The target is the delta subunit of ATP synthase from an Acidobacteriota bacterium, or possibly one domain of it.

Target sequence: MSVQARVAKRYSKAFVNAFSEAGTLERELEFLQSICKLKRASGDLDRYLMNVTVKAKQKAEVVKTLCKEMNASDMMTRFLVLLAEKGRLNCLDEIEAAVMDRVNEMQNVRNVSIVSSAPLTEVNRKQMVEALSSTLSSQVRLKEEVDPDIWGGAIVRVGSTVYDGSLKGKMKRLREELVKEK

The starting design is a helical minibinder of 69 residues: SKEEEIIKLFKKIAKKYPNDKEVGLKAIELMVKVADAEDDDDDDDDDDLEEIYNAFAALMKEADKKKKQ

Backbone model:
């Protein structure tokens, strides 16, 4: 994972937490998409905001002006101006993508990784997706990997949480842990 | 984790003061600081997050004082 992807993931958490608590997440995501589209469409703007010799204060003034002209909310303006001041505008497209990924997780679509000693049959895959969907109360997009070095059973990753061993017994434990986090 | 505690405190502030723009703007600033802290693996991250947590707690204390006036 690139440094820009790690940074973008952290800023996407801040974006989603702040704006979902304000009840404006969908609107502010639309704005983020619009300003990224404008930046990509304007070669001069893109080059200016990506130029490391331009001082952060200068970039922040441009961002503030853009937010005013595009009728951004005060909170969105503050977020983007702070990004400019921190020198993170070069990650803005990555932040947009990471916010979209996080919003997909919230809308009951979860990416789950599974590592098994042999490829899953279609029947086992379907059963796994159904079991995980029920446990996570979400639609599940399964990413499969095969590692012949593991000893029987499977390793299941949900975000940063890893569950090892028999899936039947561990699914009950996983559900109990996720319910507690609500 | 300290990040999770900060998020819980932010949610309390947002629920209690949903219409206070000053509180909202400061909370955005503090959430960006959380993003800017290095994560994962050392005491420097914990010290930075502790400072941010204390800033959120102070924000709530200041907002509580305004409401009681």
């Amino acid at each position: 994972m690139s440094v820009q992807a790690r940074v973008a993931k952290r800023y996407s958490k801040a974006f989603v937490n702040a704006f979902s608590e304000a009840g404006t997440l969908e609107r502010e995501l639309e704005f983020l998409q619009s300003i990224c589209k404008l930046k990509r469409a304007s070669g001069d703007l893109d080059r200016y905001l990506m130029n490391v010799t331009v001082k952060a204060k200068q970039k922040a003034e441009v961002v503030k002006t853009l937010c005013k002209e595009m009728n951004a909310s005060d909170m969105m303006t503050r977020f983007l101006v702070l990004l400019a001041e921190k020198g993170r505008l070069n990650c803005l497209d990555e932040i947009e993508a990471a916010v979209m990924d996080r919003v997909n997780e919230m809308q009951n679509v979860r990416n789950v990784s599974i590592v098994s000693s042999a490829p899953l049959t279609e029947v086992n895959r379907k059963q796994m997706v159904e079991a995980l969907s029920s446990t996570l109360s979400s639609q599940v997009r399964l990413k499969e990997e095969v590692d012949p070095d593991i000893w029987g059973g499977a390793i299941v990753r949900v975000g940063s949480t890893v569950y090892d061993g028999s899936l039947k017994g561990k699914m009950k434990r996983l559900r109990e842990e996720l319910v507690k986090e609500k | 984790s300290k990040e999770e505690e900060i998020i819980k405190l932010f949610k309390k502030i947002a629920k209690k003061y949903p219409n206070d723009k000053e509180v909202g703007l400061k909370a955005i600033e503090l959430m960006v600081k959380v993003a800017d802290a290095e994560d994962d693996d050392d005491d420097d991250d914990d010290d930075d997050l502790e400072e941010i947590y204390n800033a959120f707690a102070a924000l709530m204390k200041e907002a509580d004082k305004k409401k009681k006036q």

The site is mostly helical and draws on two stretches of the target, Arg6 to Glu21 and Asp74 to Lys86, along with Arg88 in a loop. Every structure and every effect on binding described here is computed, not measured. Each candidate is made from, and compared with, the best design so far, called the parent.

## Candidate 1: D39I

Asp39, in the binder's second helix, forms a salt bridge with the target's Arg10. What happens when D39I trades that charge for a branched hydrocarbon?

The mutation is predicted to be helpful, and this candidate becomes the parent. Ile39 lies against the target's Val7, Arg10, Tyr11 and Arg88. Arginine has a nonpolar stem beneath its charged tip, and covering such stems along with the valine and tyrosine probably outweighs the lost bridge.

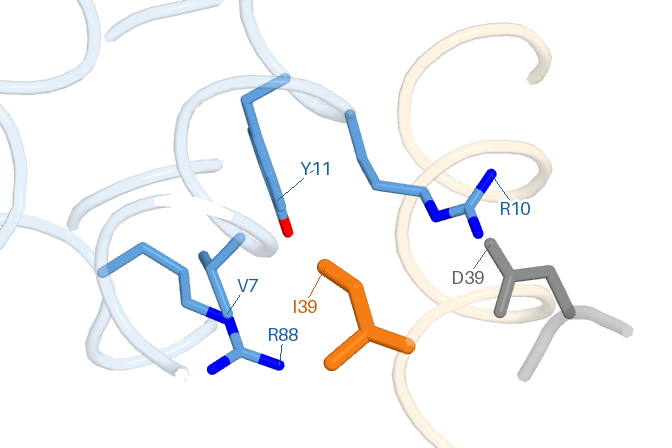
D39I beside the target's Val7, Arg10, Tyr11 and Arg88, with the old binder laid onto the new pose, the old side chain gray, the new one orange and target residues blue. These views use one predicted model apiece and draw its polar contacts as dashes; the discussion ignores those that don't recur across predictions.

## Candidate 2: E29L

Also in the second helix, Glu29 pairs with the target's Arg78 and touches its Leu82. How does E29L, a nonpolar replacement, fare?

It ranks far worse, so the parent stays. No reliable binding arrangement emerges. Leucine cannot form the salt bridge, but without a structure to inspect, that cannot be singled out as the cause.

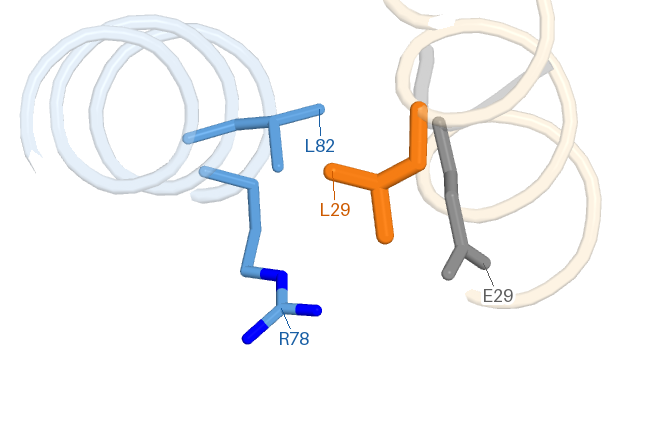
E29L with the target's Arg78 and Leu82.

## Candidate 3: F10L

Phe10, in the binder's first helix, rests on the target's Ala18. What comes of replacing its ring through F10L?

The result is a large predicted loss, and the mutation is dropped. The binder can no longer be placed with confidence. A flat ring may cover this part of the target in a way that a branched chain cannot.

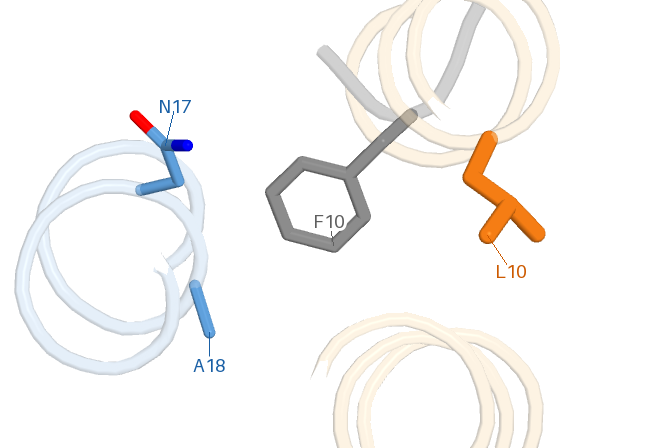
F10L with the target's Asn17 and Ala18.

## Candidate 4: E3K

Near the start of the first helix, Glu3 lies against the target's Lys13 in a salt bridge. What does the charge reversal E3K do?

It is predicted to be very harmful and is discarded. The complex has no dependable pose, plausibly because an attraction to Lys13 is gone and a like charge stands in its place.

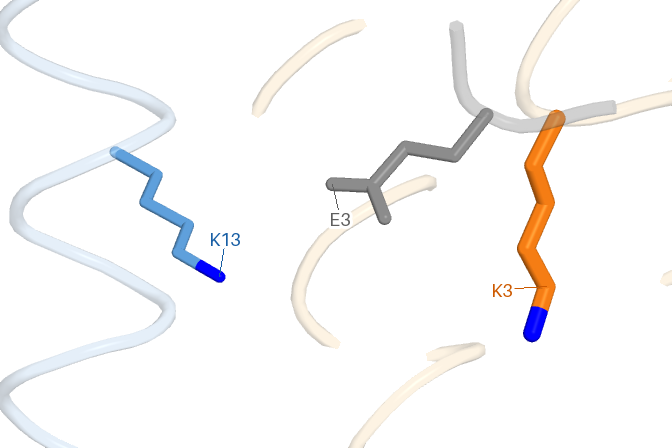
E3K with the target's Lys13.

## Candidate 5: I28F and I39D

In the second helix, Ile28 nestles among the target's Phe19, Met75, Arg78 and Phe79, while Ile39 covers its Val7, Arg10, Tyr11 and Arg88. How does the design respond when I28F enlarges one and I39D returns the other to aspartate?

This candidate ranks far below the parent, which is retained, and its placement is uncertain. Reverting position 39 undoes an earlier predicted gain, and phenylalanine may crowd the hollow at 28, but their shares cannot be separated.

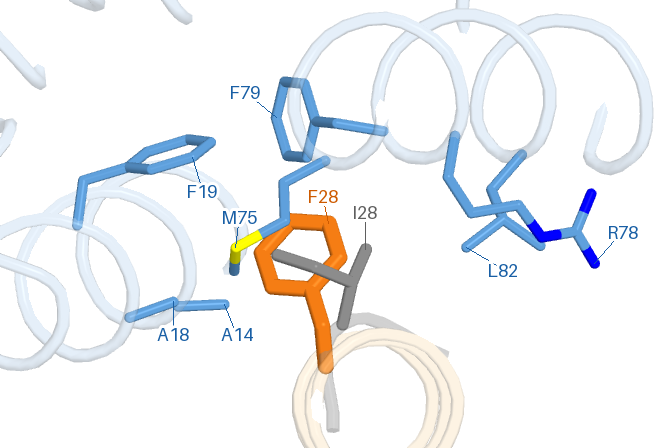
I28F with the target's Ala14, Ala18, Phe19, Met75, Arg78, Phe79 and Leu82.

## Candidate 6: K11V

The binder's Lys11, in the first helix, leans on the target's Glu21. What follows from shortening it with K11V?

A large predicted loss follows, leaving the parent in place. No convincing complex forms in the prediction. Valine lacks lysine's reach and positive charge and is less suited to a helix, any of which could matter.

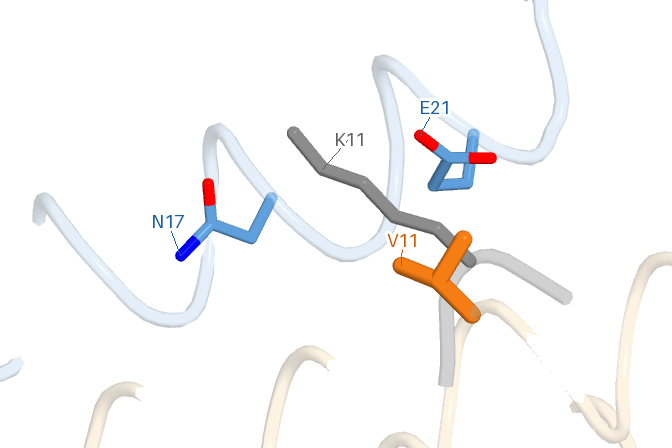
K11V with the target's Asn17 and Glu21.

## Candidate 7: E38D

Glu38, in the second helix, lies along the target's Arg10 and pairs with its charge. Does it matter if E38D shortens the acid?

The mutation is predicted to be harmless but brings no gain, so it is not kept. Asp38 preserves both interactions, which likely explains the tie. Elsewhere, the binder's Glu3 and Val34 backbone engage the target's Arg10, and the binder's Asp36 settles against the target's Tyr11, while the binder's Ile7 leaves the target's Asn17.

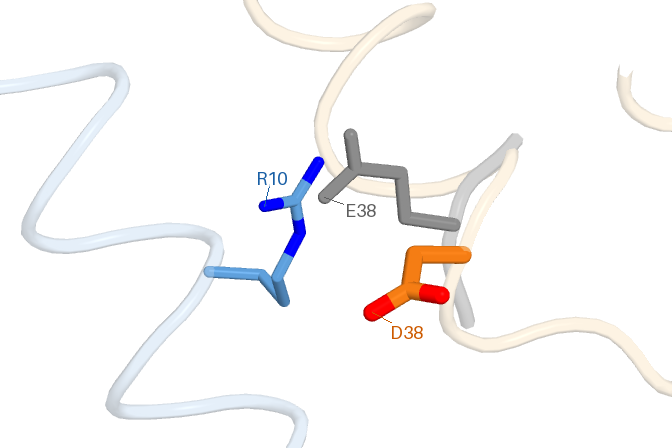
E38D with the target's Arg10.

## Candidate 8: E29P

The binder's Glu29 still bridges to the target's Arg78 and touches its Leu82. What is the effect of E29P, which puts proline into the second helix?

It ranks about level with the parent, which stays. Pro29 keeps the Leu82 contact without the salt bridge. The backbone of the binder's Leu25 now hydrogen-bonds to the target's Arg78, and the binder's Asp40 pairs with the target's Arg88, perhaps compensating. The bridge at 29 thus appears dispensable, though the contacts do not settle why proline is tolerated and leucine is not.

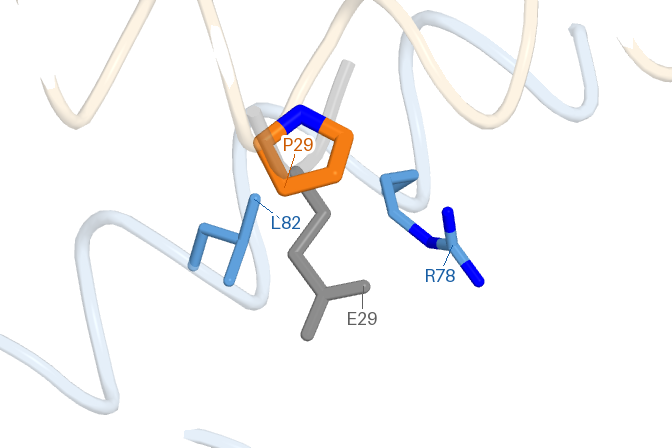
E29P with the target's Arg78 and Leu82.

## Candidate 9: E3M

The binder's Glu3 touches the target's Lys13 and balances its charge. How does the uncharged side chain of E3M compare?

It ranks much worse and is set aside. Its binding mode is unresolved. Since methionine suffers as lysine does, losing the acid seems enough to cause harm, even without repulsion.

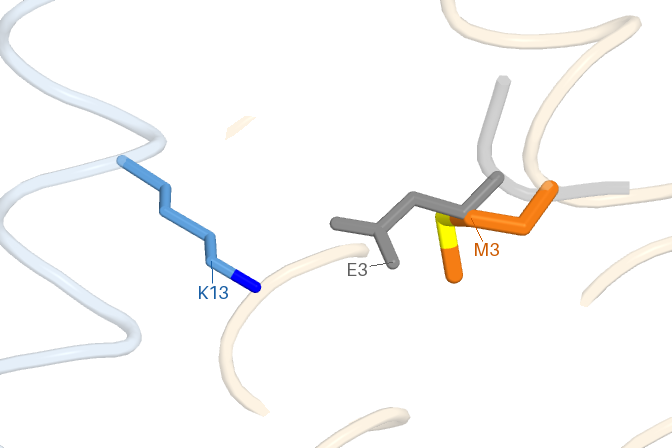
E3M with the target's Lys13.

## Candidate 10: F10H and E38M

The binder's Phe10 sits on the target's Ala18, and its Glu38 lies in a salt bridge with the target's Arg10. What happens when F10H supplies a polar ring and E38M removes the acid?

The pair gives a large predicted gain and becomes the parent. His10 touches the target's Ala18 and Glu21, while Met38 stays against the target's Arg10. That arginine now pairs with the binder's Glu3. The binder's Asp36 also gains contact with the target's Tyr11, and its Ile7 loses the target's Asn17. These shifts also accompany the neutral E38D, so they are unlikely to explain the gain alone. Histidine may suit the polar surroundings, and methionine the arginine's stem, but neither is tested separately.

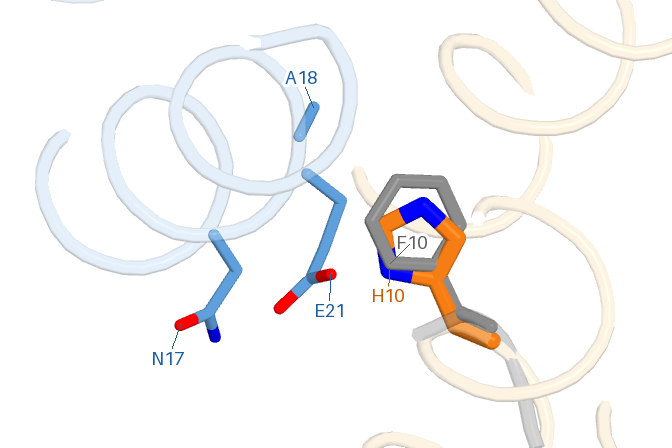
F10H with the target's Asn17, Ala18 and Glu21.

## Candidate 11: D48K

Asp48, in the binder's third helix, has no lasting contact with the target. What does reversing its charge with D48K do?

The ranking is essentially unchanged, and so is the parent. Lys48 likewise stays clear of the target, the likely reason it matters little. The bridge from the binder's Glu3 to the target's Arg10 disappears without evident cost.

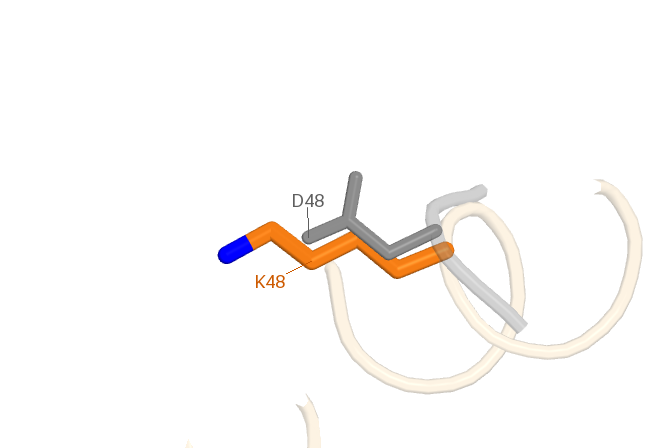
D48K, with no target residue near enough to be drawn.

## Candidate 12: E29K

In the current parent, Glu29 again meets the target's Arg78 and Leu82. How does a positive charge, introduced by E29K, fare here?

It is predicted to be strongly harmful and is not adopted. No trustworthy pose results. Repulsion from Arg78 may contribute, though charge cannot be the whole story at a position where leucine also ranks poorly.

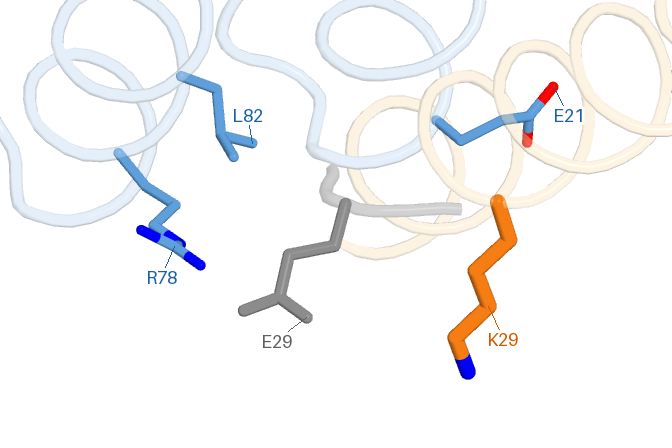
E29K, laid onto the earlier design's pose, with the target's Glu21, Arg78 and Leu82.

## Candidate 13: E3I and E29D

The binder's Glu3 pairs with the target's Arg10 and Lys13, and its Glu29 meets the target's Arg78 and Leu82. What results from combining E3I with E29D?

The combination ranks far worse, and the parent stands. Ile3 makes no persistent contact, while Asp29 keeps the Arg78 bridge but loses Leu82. The binder's Val32 and Asp36 stop packing against the target's Tyr11, and Asp36 loses its bridge to the target's Arg88. The loss fits the other replacements of Glu3, but the shorter acid at 29 may share the blame.

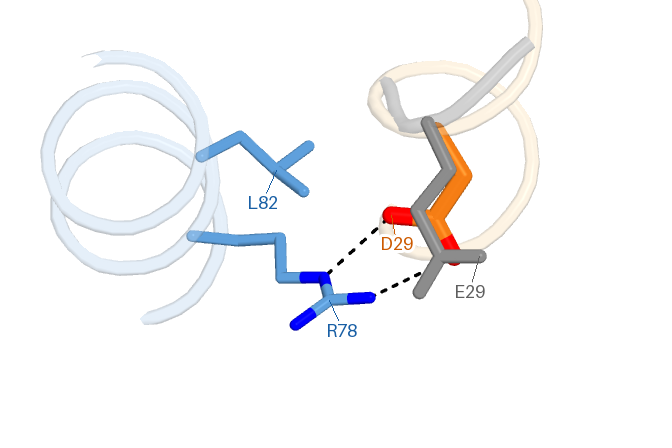
E29D with the target's Arg78 and Leu82.

## Candidate 14: K11M and I39V

The binder's Lys11 rests on the target's Glu21, and its Ile39 on the target's Val7, Arg10 and Tyr11. What if K11M removes the charge while I39V trims a carbon?

Together they bring a large predicted loss, and neither is kept. The binder's position becomes uncertain. Methionine retains much of lysine's length, hinting that charge matters at 11, but reduced coverage at 39 could also be responsible.

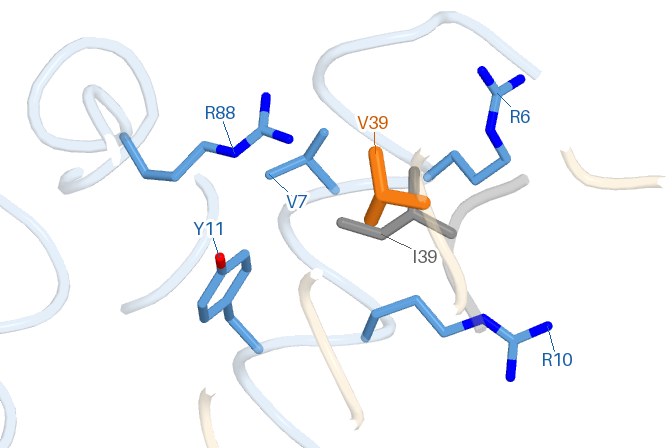
I39V with the target's Arg6, Val7, Arg10, Tyr11 and Arg88.

## Candidate 15: M31L

Met31, in the second helix, lies over the target's Ala14 and Asn17. How does the branched side chain of M31L do?

It ranks better and is carried forward. Leu31 keeps those contacts and adds the target's Ala18. The binder's Ile28 also reaches Ala18, and its Ile7 regains the target's Asn17. The more compact leucine probably lets the helices fit more closely over these small residues.

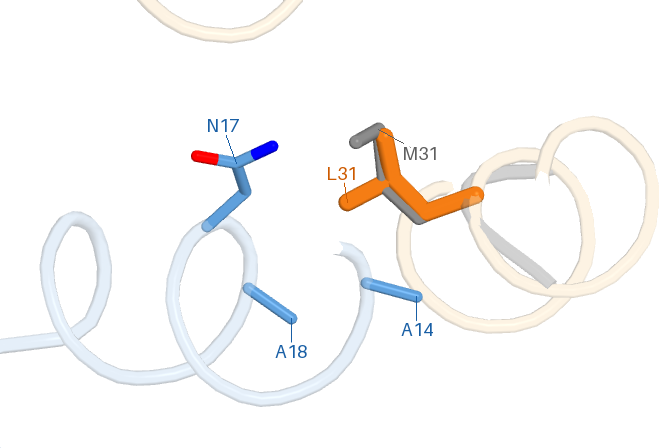
M31L with the target's Ala14, Asn17 and Ala18.

## What the predictions favor

The best design overall is candidate 15, which carries F10H, M31L, E38M and D39I. It ranks far better than the start, and its interface is predicted with confidence.

Final sequence: SKEEEIIKLHKKIAKKYPNDKEVGLKAIELLVKVADAMIDDDDDDDDDLEEIYNAFAALMKEADKKKKQ

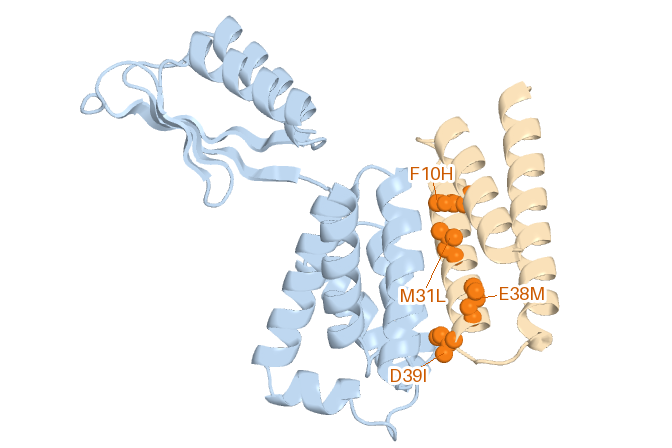
The whole final complex, with the target pale blue, the binder pale orange and side chains that differ from the start as orange spheres.

The predictions favor a nonpolar strip along the binder's second helix. Leu25, Ile28 and Val32 cover the target's patch around Met75, Phe79 and Leu82. Leucine suits position 31, over the target's alanines, and isoleucine suits 39, by the target's Val7, Arg10 and Tyr11. Position 38 accepts either acid, and methionine there is favored together with histidine at 10.

Charged residues border this strip. The binder's Glu3 faces the target's Lys13 and Arg10, its Lys11 the target's Glu21, and its Glu29 the target's Arg78, although proline is tolerated at 29. The binder's Lys21 pairs with the target's Asp74, and its Asp36 with the target's Lys86 and Arg88, but neither is varied here.

The predictions argue against removing the acid at binder position 3, and against leucine at 10, valine at 11, and leucine or lysine at 29. Phenylalanine at 28, aspartate at 29, methionine at 11 and valine at 39 remain suspect, each having ranked poorly only alongside another mutation.